Researcher: An aspartate set among hydrophobic side chains marks this site on a bacterial DUF4314 domain-containing protein. The target sequence is: MRNFPSKEVVERLRKMYPEGARIELVSMNDPYTKLIPGDLGTVEFVDAIGTIHVSWDCGSCLGVAYGEDVIRKI

The binder is a nanobody, numbered sequentially rather than by an antibody scheme, and starts as: EVQLVESGGGLVQAGGSLRLSCAASGFTVSSSYMGWYRQAPGKQRVVVASIFGEDLADYPDSVKGRFTISRDNAKNTVYLQMNSLKPEDTAVYYCAKLSPFRSYPEHWGQGTQVTVSS

Structure prediction before any mutation:
């Protein structure tokens, strides 16, 4: 179980990844994911536990865990 | 066995309101991460509300101020109050039990249709 970021970090993530931002997956260490580096998605919102909710172009709803996964804005 | 059963959908005029219910069994809603999603025809399923713990609800900007997620722990039920409905809110609405890891939807309900006429 991962540690949740502080409210201040969550607010910074919300500013960094606003709704509609286009992002690219750089890395995600999840043995069950079908996502691969280079997959593109659109940010929906950042929730209170610091998960970045993404609608991936491939159809996945898998969120991005701040501090564990790496994405970049494009 | 985890089960989620949505109800409360229907046809409503633009500007109207609906309250969706998600009756849960096989787990306790009060200690779970729950979400509401919607899928418009030809579109992918997208999140419209999430609730974590006692008080932590989040929404995308497109529904913020109009939609409210809540729960009734005694009934083990999650609600989505939808106000000021617009035709673009037309979709099948799904309740989901989310993993606290990456907010992954682990279990889905079967969905309830919401149709907003102009």
């Amino acid at each position: 179980m991962r540690n949740f970021p502080s409210k201040e970090v969550v607010e910074r993530l919300r500013k960094m990844y606003p709704e509609g931002a286009r992002i690219e997956l750089v890395s995600m260490n999840d043995p069950y994911t079908k996502l691969i580096p280079g997959d593109l998605g659109t940010v929906e919102f950042v929730d209170a536990i610091g998960t970045i909710h993404v609608s991936w172009d491939c159809g996945s709803c898998l969120g991005v865990a701040y501090g564990e996964d790496v994405i970049r804005k494009i | 066995e985890v089960q989620l059963v949505e109800s409360g959908g229907g046809l409503v005029q633009a500007g109207g309101s609906l309250r969706l219910s998600c009756a849960a069994s096989g787990f306790t809603v009060s200690s779970s991460y729950m979400g509401w999603y919607r899928q418009a025809p030809g579109k992918q399923r997208v999140v419209v509300a999430s609730i974590f713990g006692e008080d932590l609800a989040d929404y995308p900007d497109s529904v913020k101020g109009r939609f409210t997620i809540s729960r009734d722990n005694a009934k083990n039920t999650v609600y989505l109050q939808m106000n000021s409905l617009k035709p673009e809110d037309t979709a099948v609405y799904y309740c989901a039990k989310l993993s606290p890891f990456r907010s992954y939807p682990e279990h889905w309900g079967q969905g309830t249709q919401v149709t907003v006429s102009s």

Modeller: That aspartate is target Asp47, flanked by Phe45, Ala48 and Ile49. The binder's CDR1, CDR2 and framework cover this patch, while CDR3 reaches toward target Asp30 and Leu62. Every structure and outcome here is computed, not measured.

Researcher: Where does isoleucine in place of Tyr104 land relative to the starting binder?

Modeller: Below it, by prediction. Tyr104, in CDR3, rests against target Leu62. The variant cannot be placed reliably, so its contacts offer no explanation.

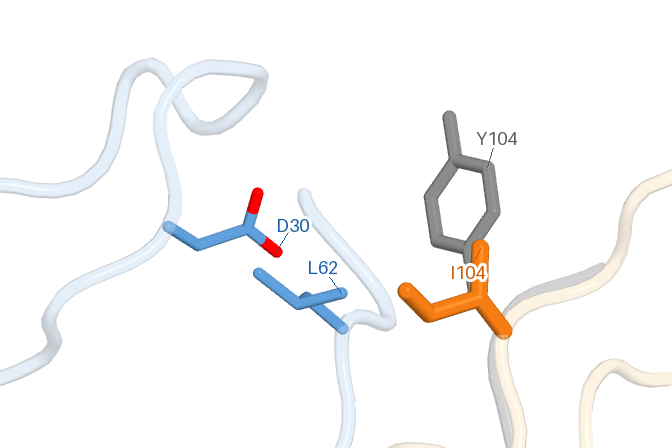
Isoleucine (orange) in place of Tyr104 (gray), with target Asp30 and Leu62 (blue). Here and below, any dashes link polar atoms that lie close in one sampled model; only those that persist from model to model count as bonds in the text.

Researcher: Evaluate arginine in place of Ser50.

Modeller: It probably underperforms the start. Ser50, in CDR2, only grazes target Phe45 and Asp47. Arginine may be too long for that space, but with no dependable model of the complex, that is conjecture.

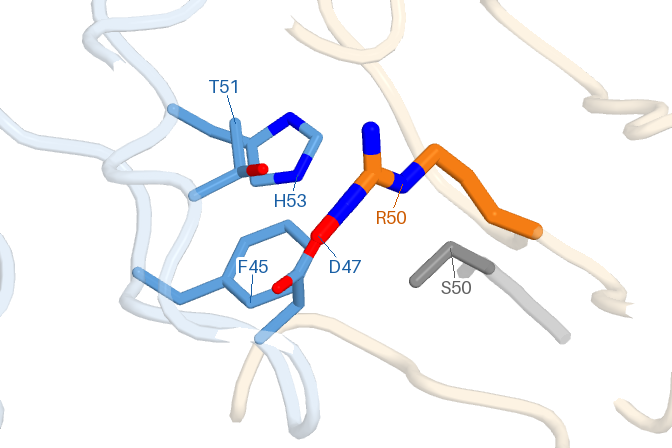
Arginine in place of Ser50, with target Phe45, Asp47, Thr51 and His53.

Researcher: With arginine in place of Asp58 and glycine in place of Arg102, do we lose affinity?

Modeller: Yes, predicted affinity falls. Binder Asp58 forms a salt bridge with target Arg14, and binder Arg102 pairs with target Asp30 and Asp69. The variant's placement is uncertain, but one substitution reverses a complementary charge and the other removes one, so either could hurt.

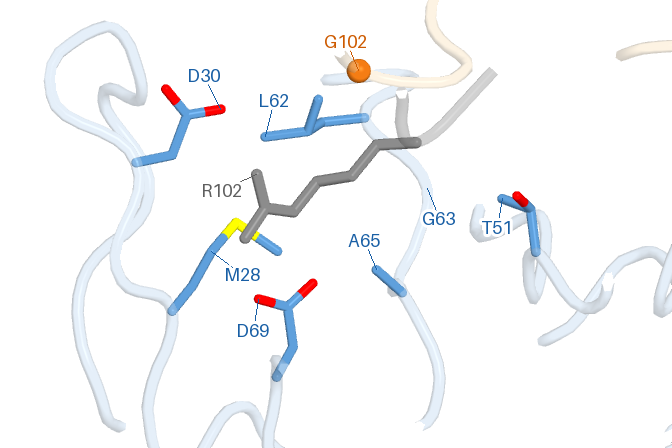
Glycine in place of Arg102, overlaid on the earlier design's pose, with target Met28, Asp30, Leu62 and Asp69.

Researcher: Where does leucine in place of Pro100 land?

Modeller: Far above the start in the predictions, and it becomes the incumbent, the design that further steps build on. Proline at this CDR3 position hardly reaches target Phe4 and Ile49, whereas leucine packs against Phe4. Binder Tyr33 also gains hydrogen bonds to target Thr51 and His53, and binder Tyr37 meets target Cys61, though some CDR3 contacts go. Better hydrophobic packing and a freer backbone may both contribute.

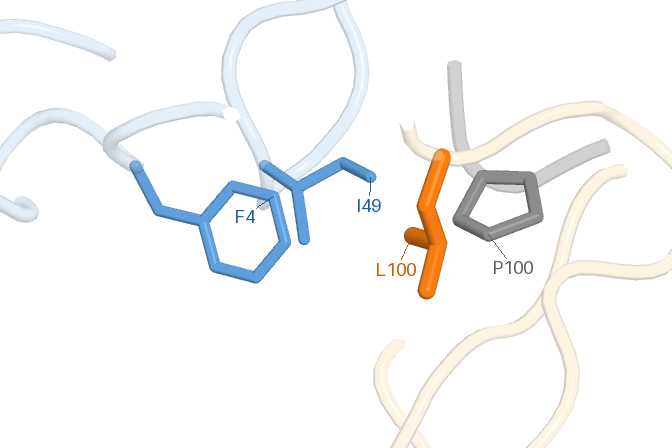
Leucine in place of Pro100, with target Phe4 and Ile49.

Researcher: How does leucine in place of Tyr33 affect the binder?

Modeller: It probably underperforms the incumbent by a wide margin. Tyr33, in CDR1, hydrogen-bonds to target Asp47, Thr51 and His53 while lying against Ile49. Leucine keeps only the Ile49 contact, which suggests that this polar cluster needs a hydrogen-bonding partner.

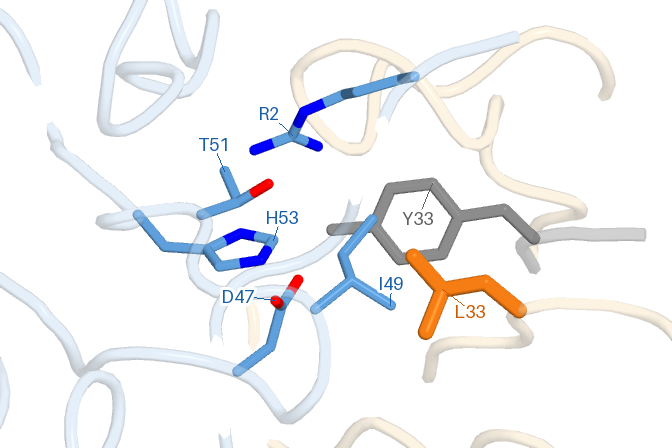
Leucine in place of Tyr33, with target Asp47, Ile49, Thr51 and His53.

Researcher: Do glutamine in place of Tyr33 and glycine in place of Arg102 cost affinity?

Modeller: Yes, modelled affinity drops. Glutamine retains the contacts with target Asp47 and Ile49 but misses Thr51 and His53. Glycine gives up the salt bridge to target Asp30, and binder Leu100 slips off target Phe4. The cost cannot be divided between the substitutions.

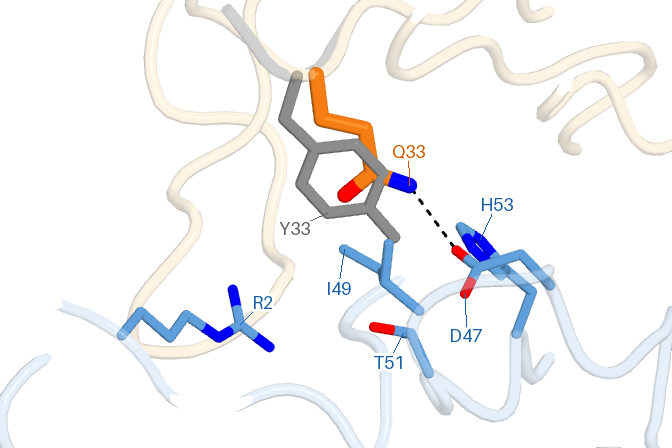
Glutamine in place of Tyr33, with target Asp47, Ile49, Thr51 and His53.

Researcher: Where does arginine in place of Leu100 stand against the incumbent?

Modeller: Far below it, as computed. Leucine's packing against target Phe4 gives way to glancing contact with Arg2, Phe4 and Ile49. A positive charge plausibly fits poorly beside hydrophobic residues and another arginine.

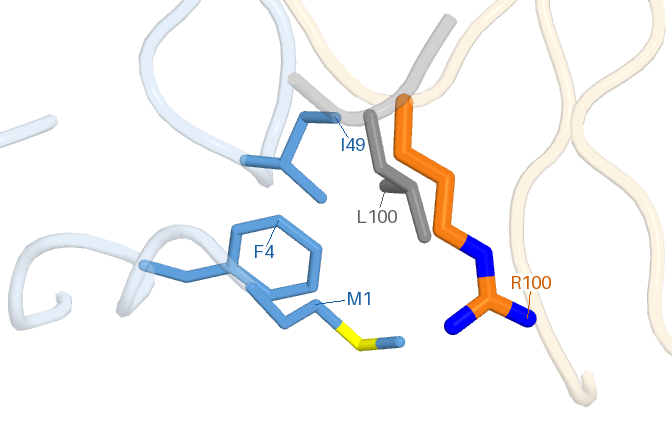
Arginine in place of Leu100, with target Met1, Phe4 and Ile49.

Researcher: Assess tyrosine in place of Phe52 together with glycine in place of Ser103.

Modeller: The pair probably matches the incumbent, which stays. Either ring at CDR2 position 52 covers target Phe4 and Ile49. In CDR3, glycine loses serine's hydrogen bonds to target Arg2 and the Gly63 backbone. New contacts, such as binder Phe101 against target Glu68, may compensate.

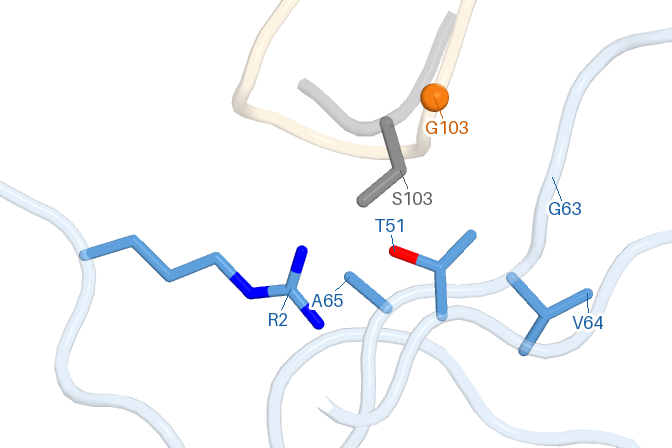
Glycine in place of Ser103, with target Arg2, Thr51 and Gly63.

Researcher: If we combine tyrosine in place of Leu56 with glycine in place of Ser103, do we lose affinity?

Modeller: No, predicted affinity is kept, though the incumbent stands. Tyrosine leans on target Ala48 from CDR2, as leucine does, so its larger ring finds no new partner. Glycine again sheds serine's hydrogen bonds, which hints that they are dispensable.

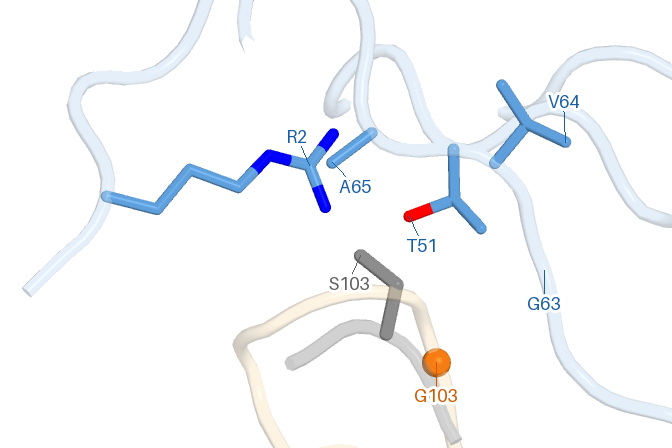
Glycine in place of Ser103, with target Arg2, Gly63, Val64 and Ala65.

Researcher: Where does isoleucine in place of Leu100 land?

Modeller: On par in the predictions, so leucine stays. The packing against target Phe4 is exchanged for a hydrogen bond from the binder's backbone to target Arg2. A medium-sized aliphatic residue may matter more here than that particular Phe4 contact.

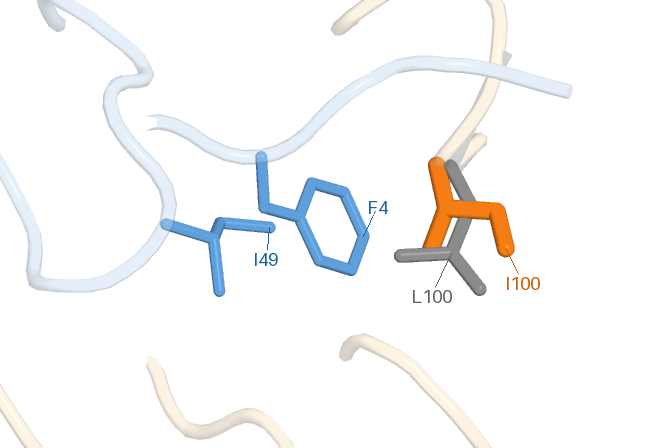
Isoleucine in place of Leu100, with target Phe4 and Ile49.

Researcher: Evaluate phenylalanine in place of Leu100.

Modeller: It probably falls far short of the incumbent. The ring still meets target Phe4, but binder Tyr33 loses its hydrogen bond to target Thr51, and binder Ser103 loses those to target Arg2 and Gly63. Hydrophobicity alone seems insufficient, perhaps because a broad, rigid ring shifts the loop.

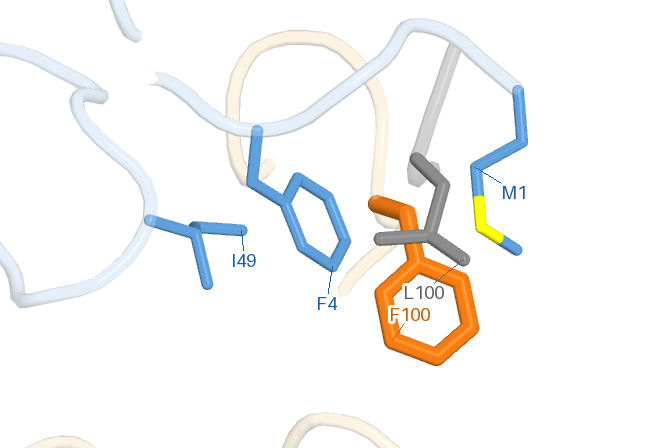
Phenylalanine in place of Leu100, with target Met1, Phe4 and Ile49.

Researcher: Does threonine in place of Tyr104 cost affinity?

Modeller: Yes, expected affinity falls steeply. Threonine still touches target Leu62, yet binder Tyr33 loses its bonds to target Thr51 and His53, and binder Leu100 leaves target Phe4. A short, branched side chain here may seat the binder less well overall.

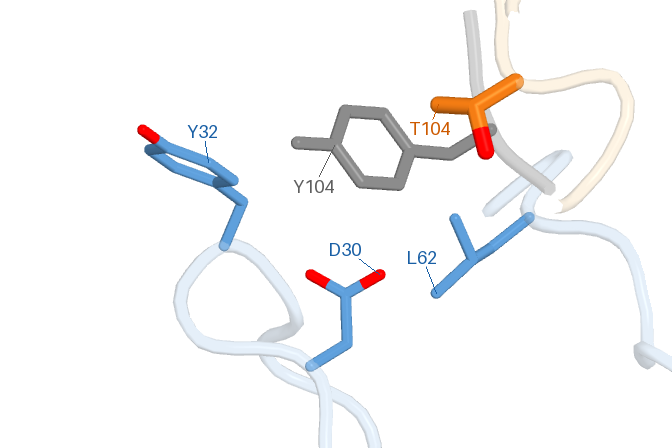
Threonine in place of Tyr104, with target Asp30, Tyr32 and Leu62.

Researcher: Where does the step with leucine in place of Tyr33 and serine in place of Asp58 land?

Modeller: Far below the incumbent, by prediction. Leucine again forfeits the hydrogen bonds to target Asp47, Thr51 and His53. Serine, in CDR2, preserves aspartate's contacts with target Phe45, Asp47 and Ala48, but the salt bridge to Arg14 becomes a hydrogen bond. Since leucine at 33 is very costly alone, serine's own effect is unclear.

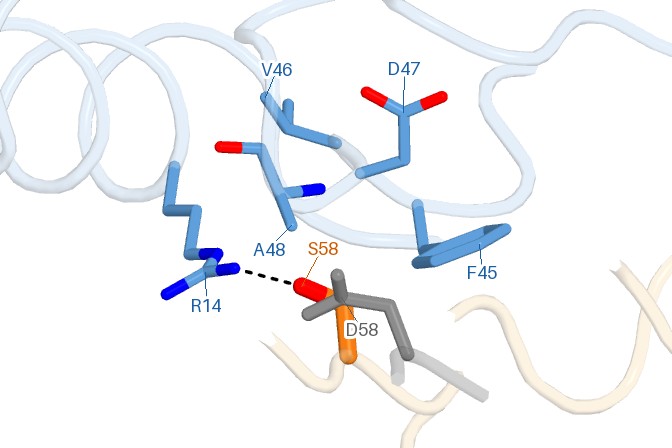
Serine in place of Asp58, with target Arg14, Phe45, Asp47 and Ala48.

Researcher: Assess leucine in place of Phe101 with arginine in place of Tyr104.

Modeller: Together they probably outperform the incumbent, and both are carried forward. Packing at CDR3 position 101 moves from target Met1 to Arg2. Arginine keeps tyrosine's contact with target Leu62, adds Tyr32 and forms a salt bridge with Asp30. Its long stem and charged tip seem suited to a hydrophobic patch with an acidic edge, but neither substitution is tested alone.

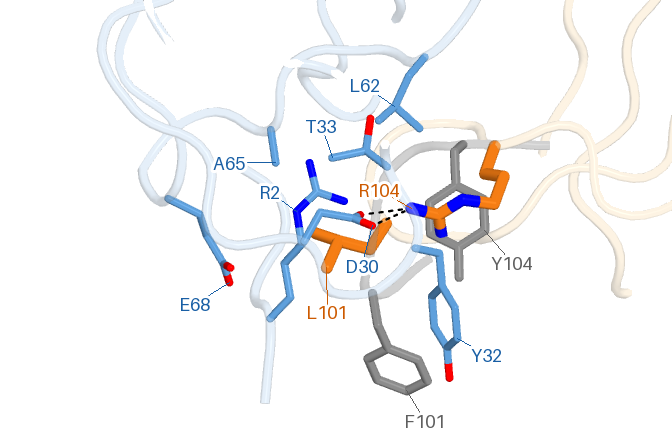
Arginine in place of Tyr104 and leucine in place of Phe101, with target Arg2, Asp30, Tyr32 and Leu62.

Researcher: With valine in place of Arg104, do we lose affinity?

Modeller: Yes, computed affinity falls sharply. Valine holds on to target Leu62 but reaches neither Asp30 nor Tyr32. This step isolates position 104 and agrees with the isoleucine and threonine results: compact, beta-branched side chains appear to suit it poorly.

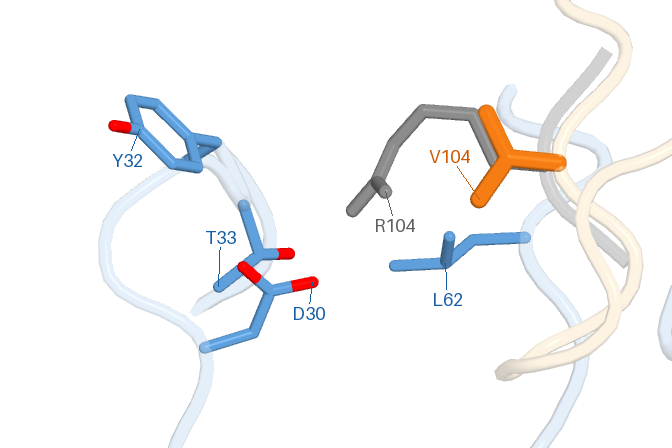
Valine in place of Arg104, with target Asp30, Tyr32 and Leu62.

Researcher: Where does tyrosine in place of Phe52 land on its own?

Modeller: Level with the incumbent, as modelled, and phenylalanine stays. Both rings lie against target Phe4 and Ile49, and the added hydroxyl makes no new hydrogen bond to the target.

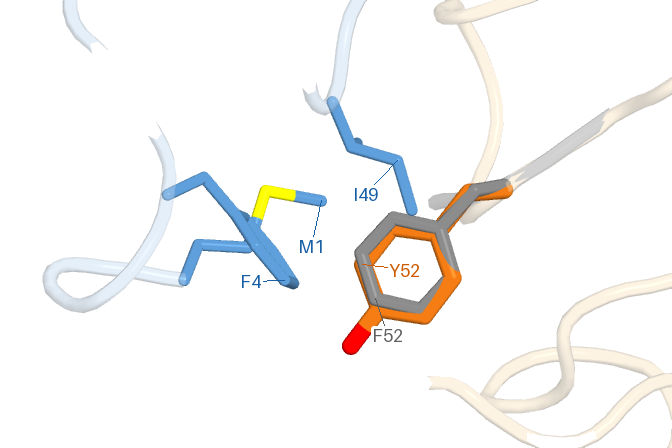
Tyrosine in place of Phe52, with target Met1, Phe4 and Ile49.

Researcher: Evaluate alanine in place of Ser103.

Modeller: It probably outperforms the incumbent, and it is adopted. Serine by now only brushes target Thr51, His53, Cys61 and Gly63, and alanine's contacts are similarly faint. Elsewhere, binder Tyr33 regains its hydrogen bond to target Thr51, lost when positions 101 and 104 change, and binder Leu101 settles against target Ala65. The benefit may therefore be indirect, through how the loop sits.

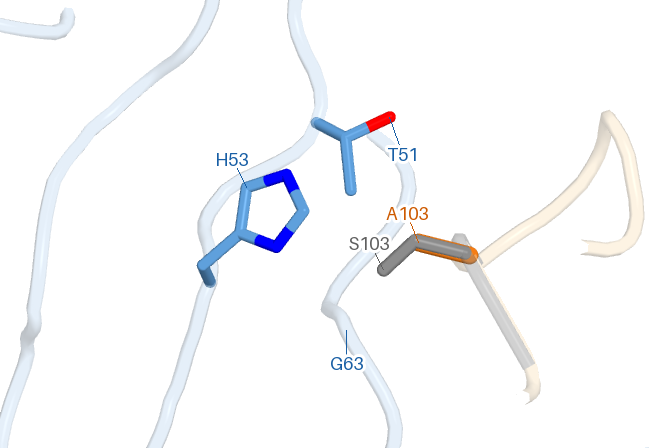
Alanine in place of Ser103, with target Thr51, His53 and Gly63.

Researcher: Does glutamine in place of Ser50 cost affinity?

Modeller: Yes, predicted affinity falls. Serine now rests against target Phe45, and glutamine adds contact with Asp47, but binder Val46 loses target Glu44. Taken with the arginine result, this suggests limited room at position 50.

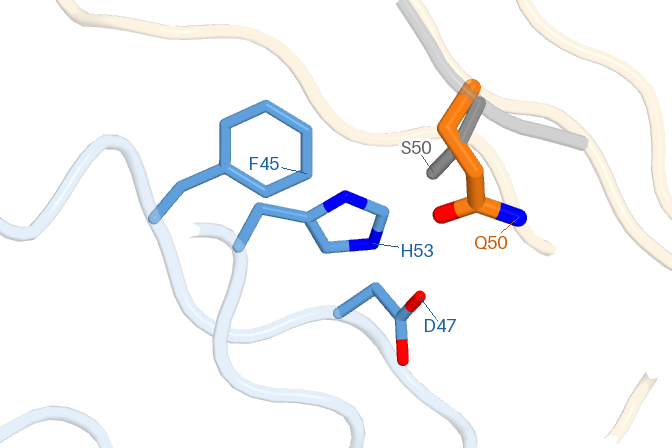
Glutamine in place of Ser50, with target Phe45, Asp47 and His53.

Researcher: Where does phenylalanine in place of Leu56 land?

Modeller: On par, by prediction, so leucine remains. The ring keeps the contact with target Ala48 and extends to Ile49, but the added packing brings no clear benefit.

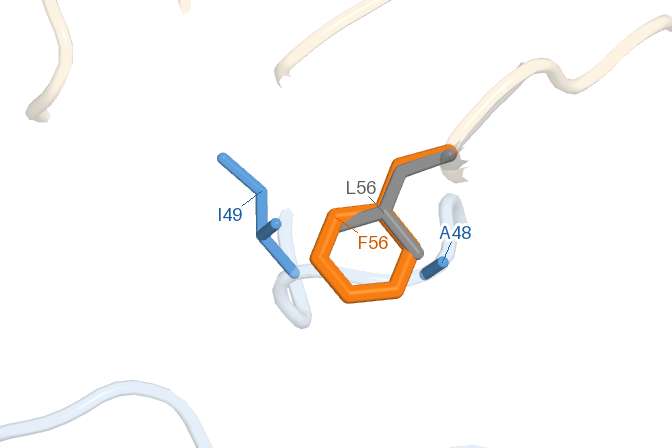
Phenylalanine in place of Leu56, with target Ala48 and Ile49.

Researcher: Which design comes out best overall?

Modeller: The one with leucine in place of Pro100, leucine in place of Phe101, alanine in place of Ser103 and arginine in place of Tyr104, all in CDR3. It is predicted to be far better than the start, and its interface is modelled with confidence. Its sequence is: EVQLVESGGGLVQAGGSLRLSCAASGFTVSSSYMGWYRQAPGKQRVVVASIFGEDLADYPDSVKGRFTISRDNAKNTVYLQMNSLKPEDTAVYYCAKLSLLRARPEHWGQGTQVTVSS

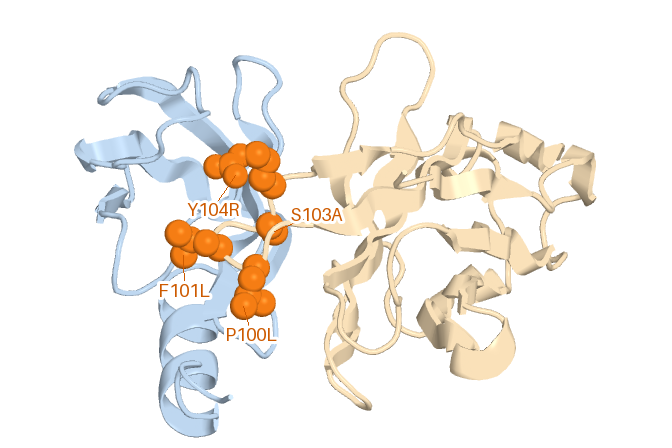
The whole final complex, with the target pale blue, the binder pale orange and the side chains that differ from the start as orange spheres.

Researcher: What does this target want from a binder?

Modeller: The predictions favor tyrosine at binder position 33, bonding to target Asp47, Thr51 and His53, and arginine at 104, spanning target Asp30, Tyr32 and Leu62. They also favor keeping binder Asp58 opposite target Arg14, and binder Arg102 opposite target Asp30 and Asp69, although that evidence comes only from paired substitutions.

Around these, they prefer leucine or isoleucine at binder position 100, even though Leu100 makes no clear contact in the final model, along with alanine at 103 and the small serine at 50. Leucine at 101 fits, but its own contribution is unknown. Position 52 accepts phenylalanine or tyrosine, and 56 accepts leucine or an aromatic ring. Framework contacts, such as binder Val47 against target Glu44, Phe45 and His53, complete the interface but are untested.

The predictions disfavor giving up the hydrogen bonds at 33, long side chains at 50, proline, arginine or phenylalanine at 100, and beta-branched residues at 104.